The target is the DUF2963 domain-containing protein from Phytoplasma.

Target sequence: MKTIIEKFINNGRKKFIGEYDKETETAIKQIHYQPDGTSIKCVYEYDKNNKKPFKKTYYRSDEKILKSVYEYDKATGKLVKYTYYQFDGKTINFVTEYNKNTGNKVKKTHYQSDGKTIRKITEY

Starting minibinder sequence: QNYLLSEEGKKLSDKEKEEFVKQAEKFIAEQEKKGDLSDKEKIYLVFLQADVMFIEASLDEDGEDILKFARDMRNDAADIAIVLTRQMIANQ

The two are predicted to dock like this:
Amino acid sequence: MKTIIEKFINNGRKKFIGEYDKETETAIKQIHYQPDGTSIKCVYEYDKNNKKPFKKTYYRSDEKILKSVYEYDKATGKLVKYTYYQFDGKTINFVTEYNKNTGNKVKKTHYQSDGKTIRKITEY
Amino acid sequence: QNYLLSEEGKKLSDKEKEEFVKQAEKFIAEQEKKGDLSDKEKIYLVFLQADVMFIEASLDEDGEDILKFARDMRNDAADIAIVLTRQMIANQ
Repeated sequence: MKTIIEKFINNGRKKFIGEYDKETETAIKQIHYQPDGTSIKCVYEYDKNNKKPFKKTYYRSDEKILKSVYEYDKATGKLVKYTYYQFDGKTINFVTEYNKNTGNKVKKTHYQSDGKTIRKITEY
Repeated sequence: QNYLLSEEGKKLSDKEKEEFVKQAEKFIAEQEKKGDLSDKEKIYLVFLQADVMFIEASLDEDGEDILKFARDMRNDAADIAIVLTRQMIANQ
């Protein structure tokens, strides 16, 4: 059974809206807002087992333009992938991959302006 | 170009920082759309993107992750600048 939780700042603008699973007592998803209370700043998606985000999605200011995506390993809770987009919100700029056990960088792939052709790979 | 590190930067409120981020992202988007940037302009934009991320980290309750990526982006910009500078010196 899901419950919706809303939190507001002093002036009545939304700070976040959250989905909560009543049976597991865990967050499912949170939408965090920019200071205007209407534009989405980021979305967190949670793993029910470790109760931590497995995915965070960030947006450019005042628009639903995709900025970056963080992906976490559900078993270790460590960041495993960071995707940064160009300012069109559709075309990948670069991707950084991490070792799920150590959290250390493994590989960073920079793309050309088409977001598909590899420009540079750095391995660590 | 030290927009963030000026004496005026020491006085910036959160609202002023948010406005700078909006303006800077708009400027970067416009420059990327043009597609004919010089090497100096490309370096400047990468440093500007890193600076924007540092400001965003200072505004975000969960800013530690953002700081990691701001540092990475600034290091990338520095590496690019070093390579280009060495090439310019070698071509003299």

All structures and binding effects described here come from computation, not from measurement.

The first design carries D62T, in the binder's loop between helices 2 and 3, and is expected to be a weaker binder than the start. D62 forms a hydrogen bond with target Y44, whereas the threonine variant cannot be placed reliably on the target. Threonine branches close to the backbone and may not suit the loop or reach the tyrosine. The starting sequence remains the working design.

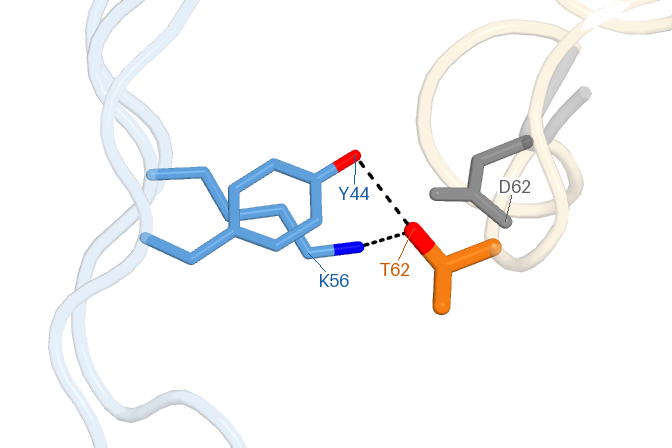
D62T is shown near target Y44 and K56, with the old side chain in gray, the new one in orange and target residues in blue. Only one of the repeated predictions is pictured each time, with dashes for its possible hydrogen bonds; the text counts only contacts that most of the models share.

Q49K, in helix 2, is expected to reduce affinity. The glutamine hydrogen bonds to target Y84 and rests against F87, but with lysine no dependable binding pose emerges. A positive charge may be unwelcome in a region that also holds target R60 and K67. The mutation is dropped.

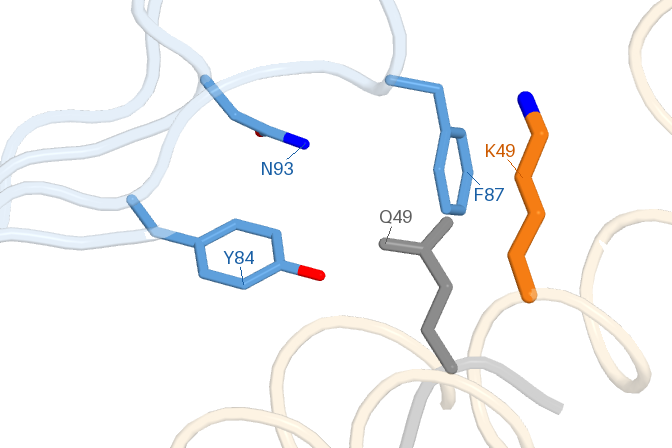
Q49K is shown with target Y84, F87 and N93.

With E56A, also in helix 2, the design is expected to bind more weakly. E56 makes a salt bridge with target K67, and alanine has neither the charge nor the length to replace it. The variant's placement is uncertain, so the missing bridge is only a likely explanation. E56 stays.

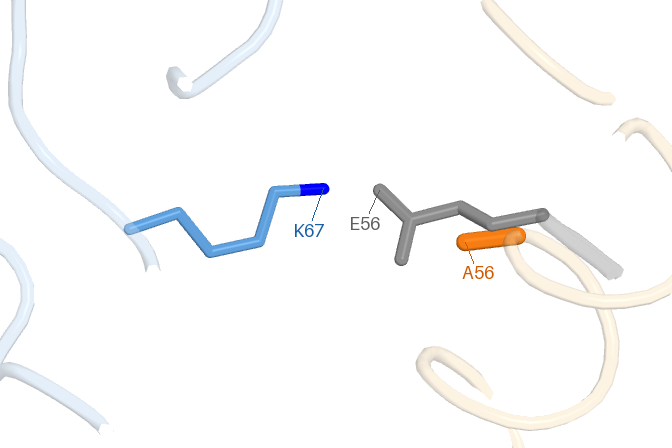
E56A is overlaid on the earlier pose, beside target K67.

The next design combines E32Q in helix 1 with E61L in the loop, and its expected affinity is about the same. Q32 gives up the glutamate's contact with target F87, while position 61 exchanges a glancing touch of target K15 for nonpolar contact with Y70. The binder shifts: its M53 meets target F94 and its D76 pairs with target K105, but its I28 and Q49 leave F87. Gains and losses plausibly cancel, and neither mutation is kept.

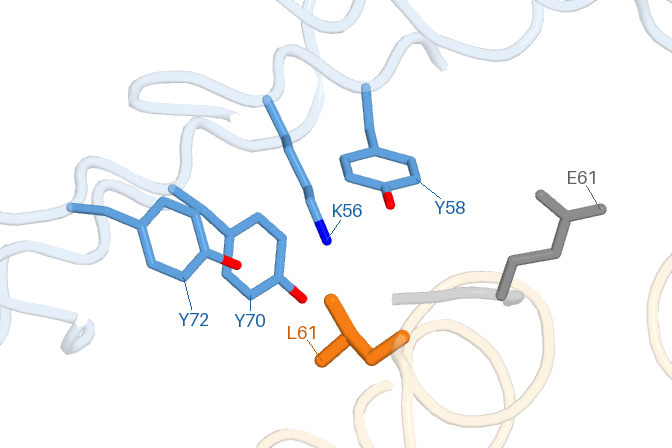
E61L is shown with target K56, Y58, Y70 and Y72, with the old binder overlaid on the new pose.

Back in the loop, D62L is expected to lower affinity. Leucine resembles aspartate in shape but cannot hydrogen bond to target Y44, and the variant has no trustworthy pose. Together with the threonine result, this suggests that the position needs a polar group with the proper geometry. The working design is unchanged.

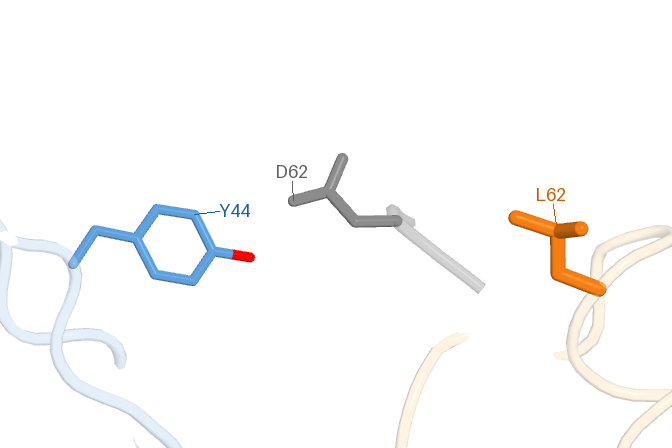
D62L is overlaid on the earlier pose, next to target Y44.

D72Y, in helix 3, is expected to give a weaker binder. It replaces an aspartate that forms a salt bridge with target K105 with a bulky, neutral ring. The new contacts cannot be read because the pose is uncertain, but this lysine-bearing part of the target probably prefers a compact acidic partner. D72 is retained.

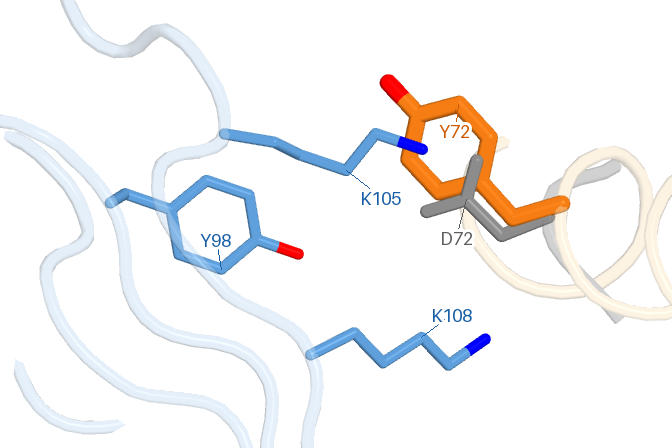
D72Y is overlaid on the earlier pose, with target Y98, K105 and K108.

E18F, in helix 1, is expected to enhance affinity greatly. The glutamate lies against target P35, while the phenylalanine spreads across Q34, P35 and D36 and reaches S61 in another target loop. Aromatic rings stack well on proline and are easier to bury than a charge, which may explain the gain. Removing an acid near target D36 could also help.

Elsewhere, binder L59 joins in against P35. The design improves even though binder E25 loses its salt bridge to target K67 and binder D65 its hydrogen bond to target Y72. It becomes the working design.

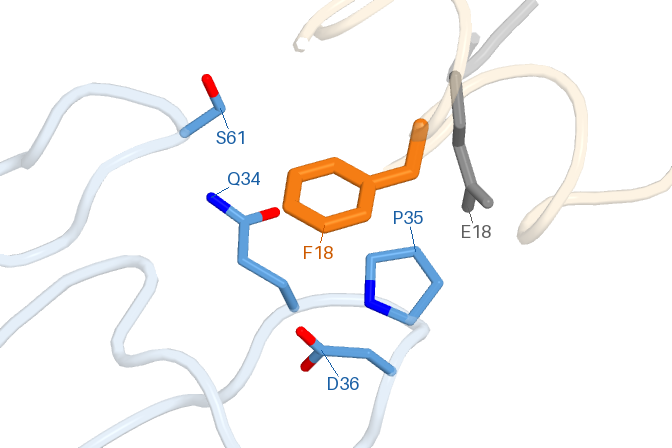
E18F is shown with target Q34, P35, D36 and S61.

Adding K15L in helix 1 leaves the expected affinity essentially unchanged. Binder K15 sits near the similarly charged target R13, and leucine replaces that arrangement with contacts to R13 and P35. The exchange looks favorable, so the contacts do not explain the lack of benefit. It is not carried forward.

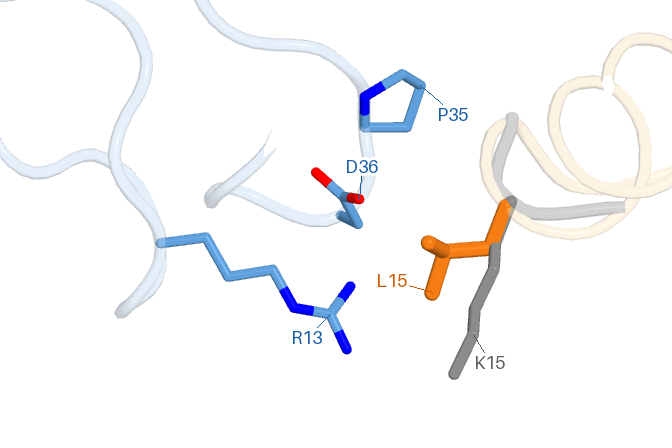
K15L is shown with target R13, P35 and D36.

Together, E32N in helix 1 and D76K in helix 3 are expected to reduce affinity sharply. E32 touches target F87 and hydrogen bonds to its backbone, while the shorter asparagine makes no lasting contact. D76 has a salt bridge with target K108 and a hydrogen bond to H110, and lysine trades these for a position near the positive target R119.

The pose shifts, forming other salt bridges but breaking the bond from binder Q49 to target Y84 and the bridge from binder E56 to target K67. Charge reversal is a plausible cause, although the mutations' effects cannot be separated. Both are discarded.

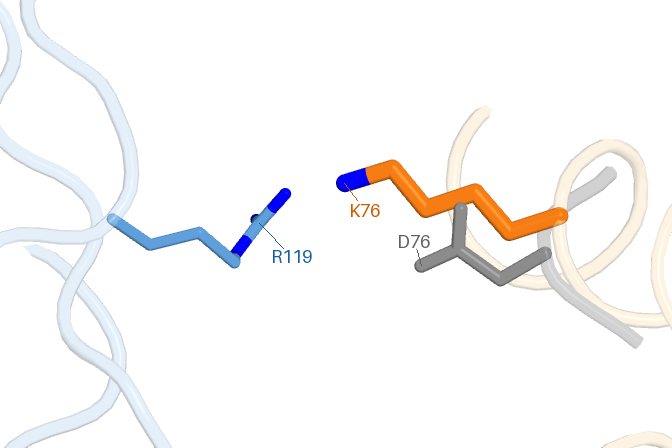
D76K is shown near target R119, with the old binder overlaid on the new pose.

A design with D62N in the loop and D79E in helix 3 is expected to be a stronger binder. In the working design, D62 both hydrogen bonds to target Y44 and forms a salt bridge with K56. Asparagine has nearly the same shape and keeps the hydrogen bond, suggesting that the charge is dispensable. E79 just reaches target K120, where D79 had no stable contact. These contacts do not clearly account for the gain, and this design alone cannot assign it. Both mutations enter the working design.

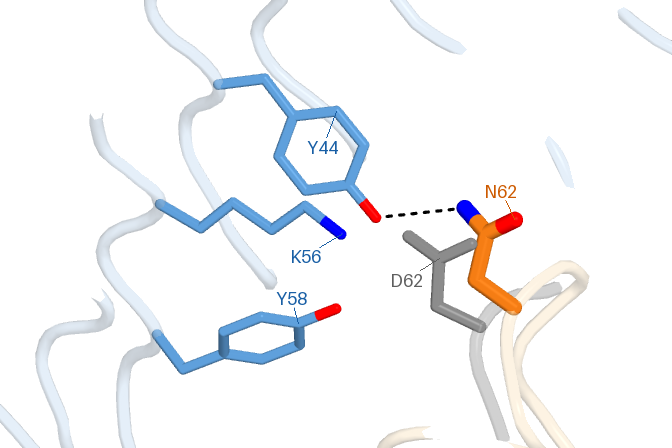
D62N is shown with target Y44, K56 and Y58.

Weaker binding is expected from I28L/A29V in helix 1. Both positions lie against target F87 before and after the change, and binder D60 gains a contact with target Y58, so no lost interaction explains the result. The fit around the F87 ring may be sensitive to altered branching or added bulk. I28 and A29 remain.

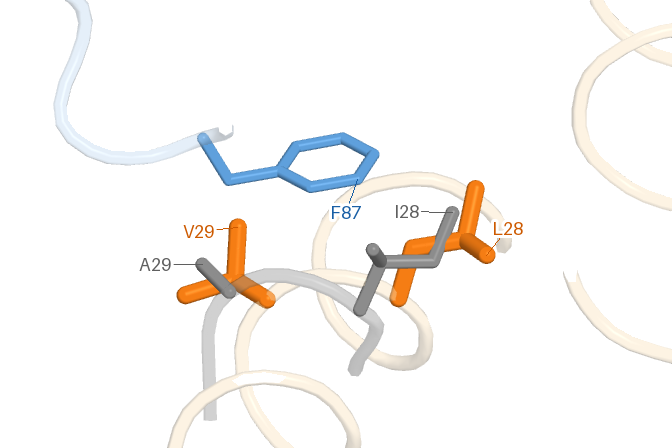
I28L and A29V are shown with target F87.

I66F/M73A, both in helix 3, is expected to reduce affinity. I66 only grazes target Y58 and Y70, and phenylalanine makes fuller contact with Y58. Alanine, however, cannot reach target Y84 and F94, the aromatic patch that M73 covers. Binder A29 also leaves target F87, and binder Q49 loses its bond to Y84. These losses may outweigh whatever F66 adds, and the pair is set aside.

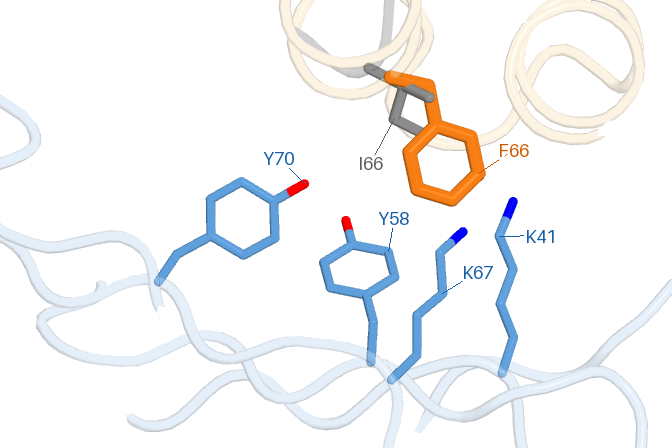
I66F is shown with target K41, Y58, K67 and Y70.

Placing an aromatic ring in the loop with N62F is expected to weaken binding. The phenylalanine leans against target Y44 but cannot make the asparagine's hydrogen bond. Threonine, leucine and phenylalanine have each fared worse here, which points to a need for the short, planar polar group shared by aspartate and asparagine. N62 is kept.

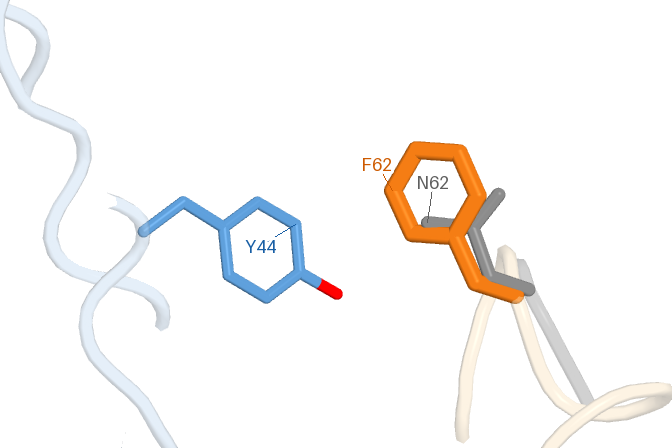
N62F is shown beside target Y44.

F18T/E61G, which changes helix 1 and the loop, is expected to make a much weaker binder. Threonine removes the ring that covers target Q34, P35, D36 and S61, and no reliable pose is found. E61 has no persistent target contact in the working design, but glycine could loosen the loop. Losing the ring is the likelier cause given the E18F result, though both changes may contribute. Neither is adopted.

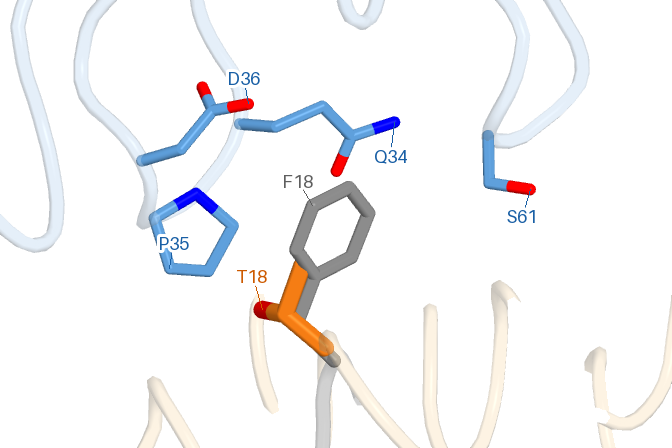
F18T is overlaid on the earlier pose, with target Q34, P35, D36 and S61.

E79D restores the original residue in helix 3 and is expected to have little effect on affinity. Either acid only brushes target K120. Since N62 is still present, this reversion suggests that D62N supplies most of the gain from D62N/D79E. The working design keeps E79.

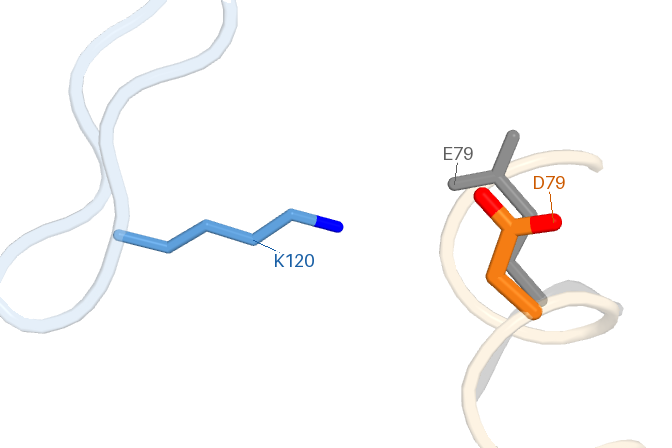
E79D is shown near target K120.

With F69Q, in helix 3, affinity is expected to rise. F69 sits against target Y70, L79 and Y82. Glutamine gives up L79 but stays in contact with Y70 and Y82 and adds a hydrogen bond to target Y98. Tyrosines offer hydroxyl groups as well as rings, so an amide may suit this surface better than a purely nonpolar side chain.

Nearby, binder D65 settles against target Y70 and regains its bond to Y72, and farther away binder E25 recovers its bridge to target K67. Binder E32 loses its bond to the target F87 backbone, and binder M53 eases away from target Y84. F69Q joins the working design.

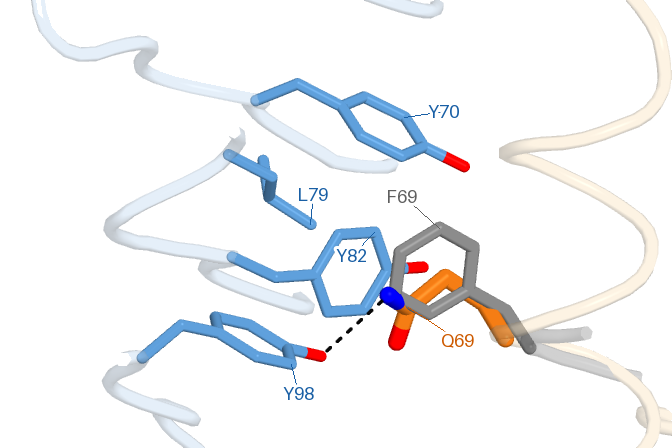
F69Q is shown with target Y70, L79, Y82 and Y98.

A29G/Q49E, in helices 1 and 2, is expected to bind about as well as the working design. E49 preserves the hydrogen bond to target Y84, lies against that ring in place of F87, and adds salt bridges to target R60 and K67. Glycine, lacking the methyl group of A29, scarcely reaches F87. The new charge pairs may be offset by poorer coverage of F87 or a less stable helix. Neither mutation is carried forward.

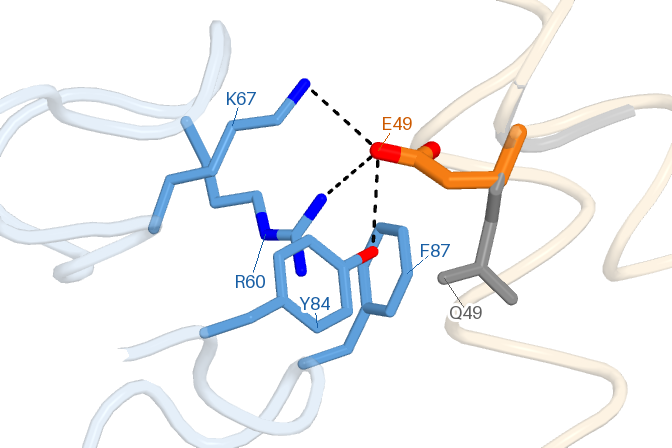
Q49E is shown with target R60, K67, Y84 and F87.

A large drop in affinity is expected from M53W in helix 2. The methionine lightly touches target K67, Y82 and Y84, and tryptophan presses more closely on K67 and Y84. Binder K68 gains a hydrogen bond to the backbone of target G103, but binder E25 loses its close fit with target R60 and F87, and binder Q49 also leaves F87. The large ring seems to make its contacts at its neighbors' expense, so M53 stays.

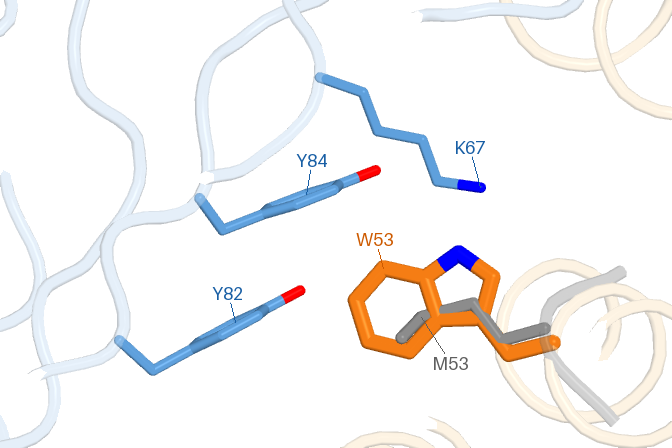
M53W is shown with target K67, Y82 and Y84.

K15E/R71K, in helices 1 and 3, brings no appreciable change in expected affinity. Binder position 15 moves from a faint contact with target P35 to equally faint ones with N11 and R13. Neither residue at position 71 engages the target consistently. Both positions appear peripheral, and the working design stands.

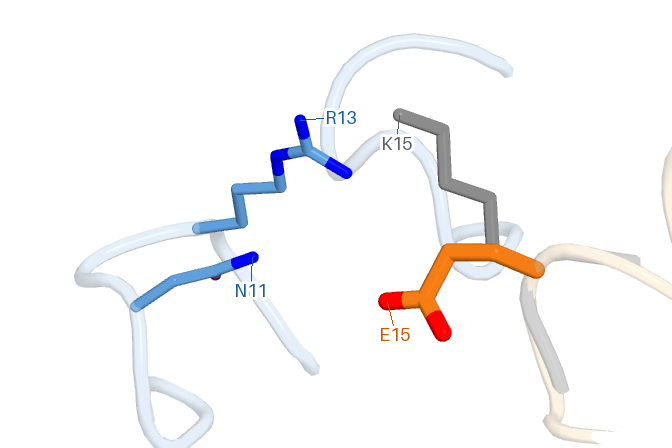
K15E is shown with target N11 and R13.

The best design overall carries E18F/D62N/F69Q/D79E. It has a confidently predicted interface and is expected to be a much stronger binder than the start.

Final sequence: QNYLLSEEGKKLSDKEKFEFVKQAEKFIAEQEKKGDLSDKEKIYLVFLQADVMFIEASLDENGEDILKQARDMRNDAAEIAIVLTRQMIANQ

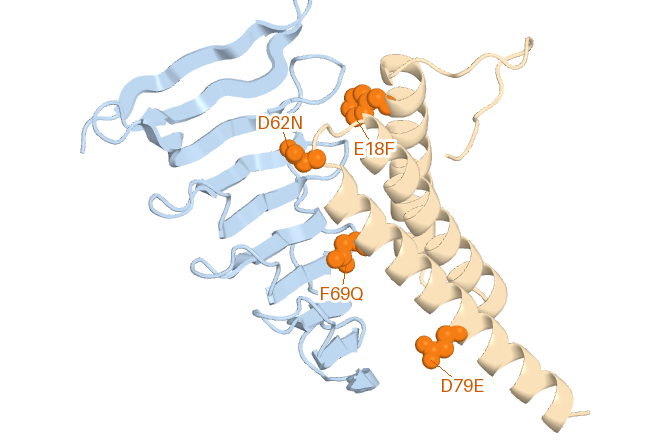
The final complex is shown with the target in pale blue, the binder in pale orange and the side chains that differ from the start as orange spheres.

Against this target, the predictions favor an aromatic ring at binder position 18 to cover the loop around target P35. They also favor close contact with target F87 from binder E25, I28, A29 and Q49, and a flexible nonpolar residue such as M73 over target Y84 and F94, although the evidence for positions 28, 29 and 73 comes from paired mutations. Several target tyrosines are well matched by polar partners: asparagine at binder position 62 for Y44, aspartate at 65 for Y72, glutamine at 69 for Y98, and glutamine or perhaps glutamate at 49 for Y84. The target's basic residues call for acids, with binder E25 and E56 facing the R60 and K67 patch, D60 facing K41, and D72 and D76 facing the K105 and K108 patch.

The predictions argue against lysine at binder position 49 and probably 76, against removing the acids at 56 and 72, against threonine or nonpolar residues at 62, and against tryptophan's bulk at 53. The changes tried at positions 15, 71 and 79 appear to matter little.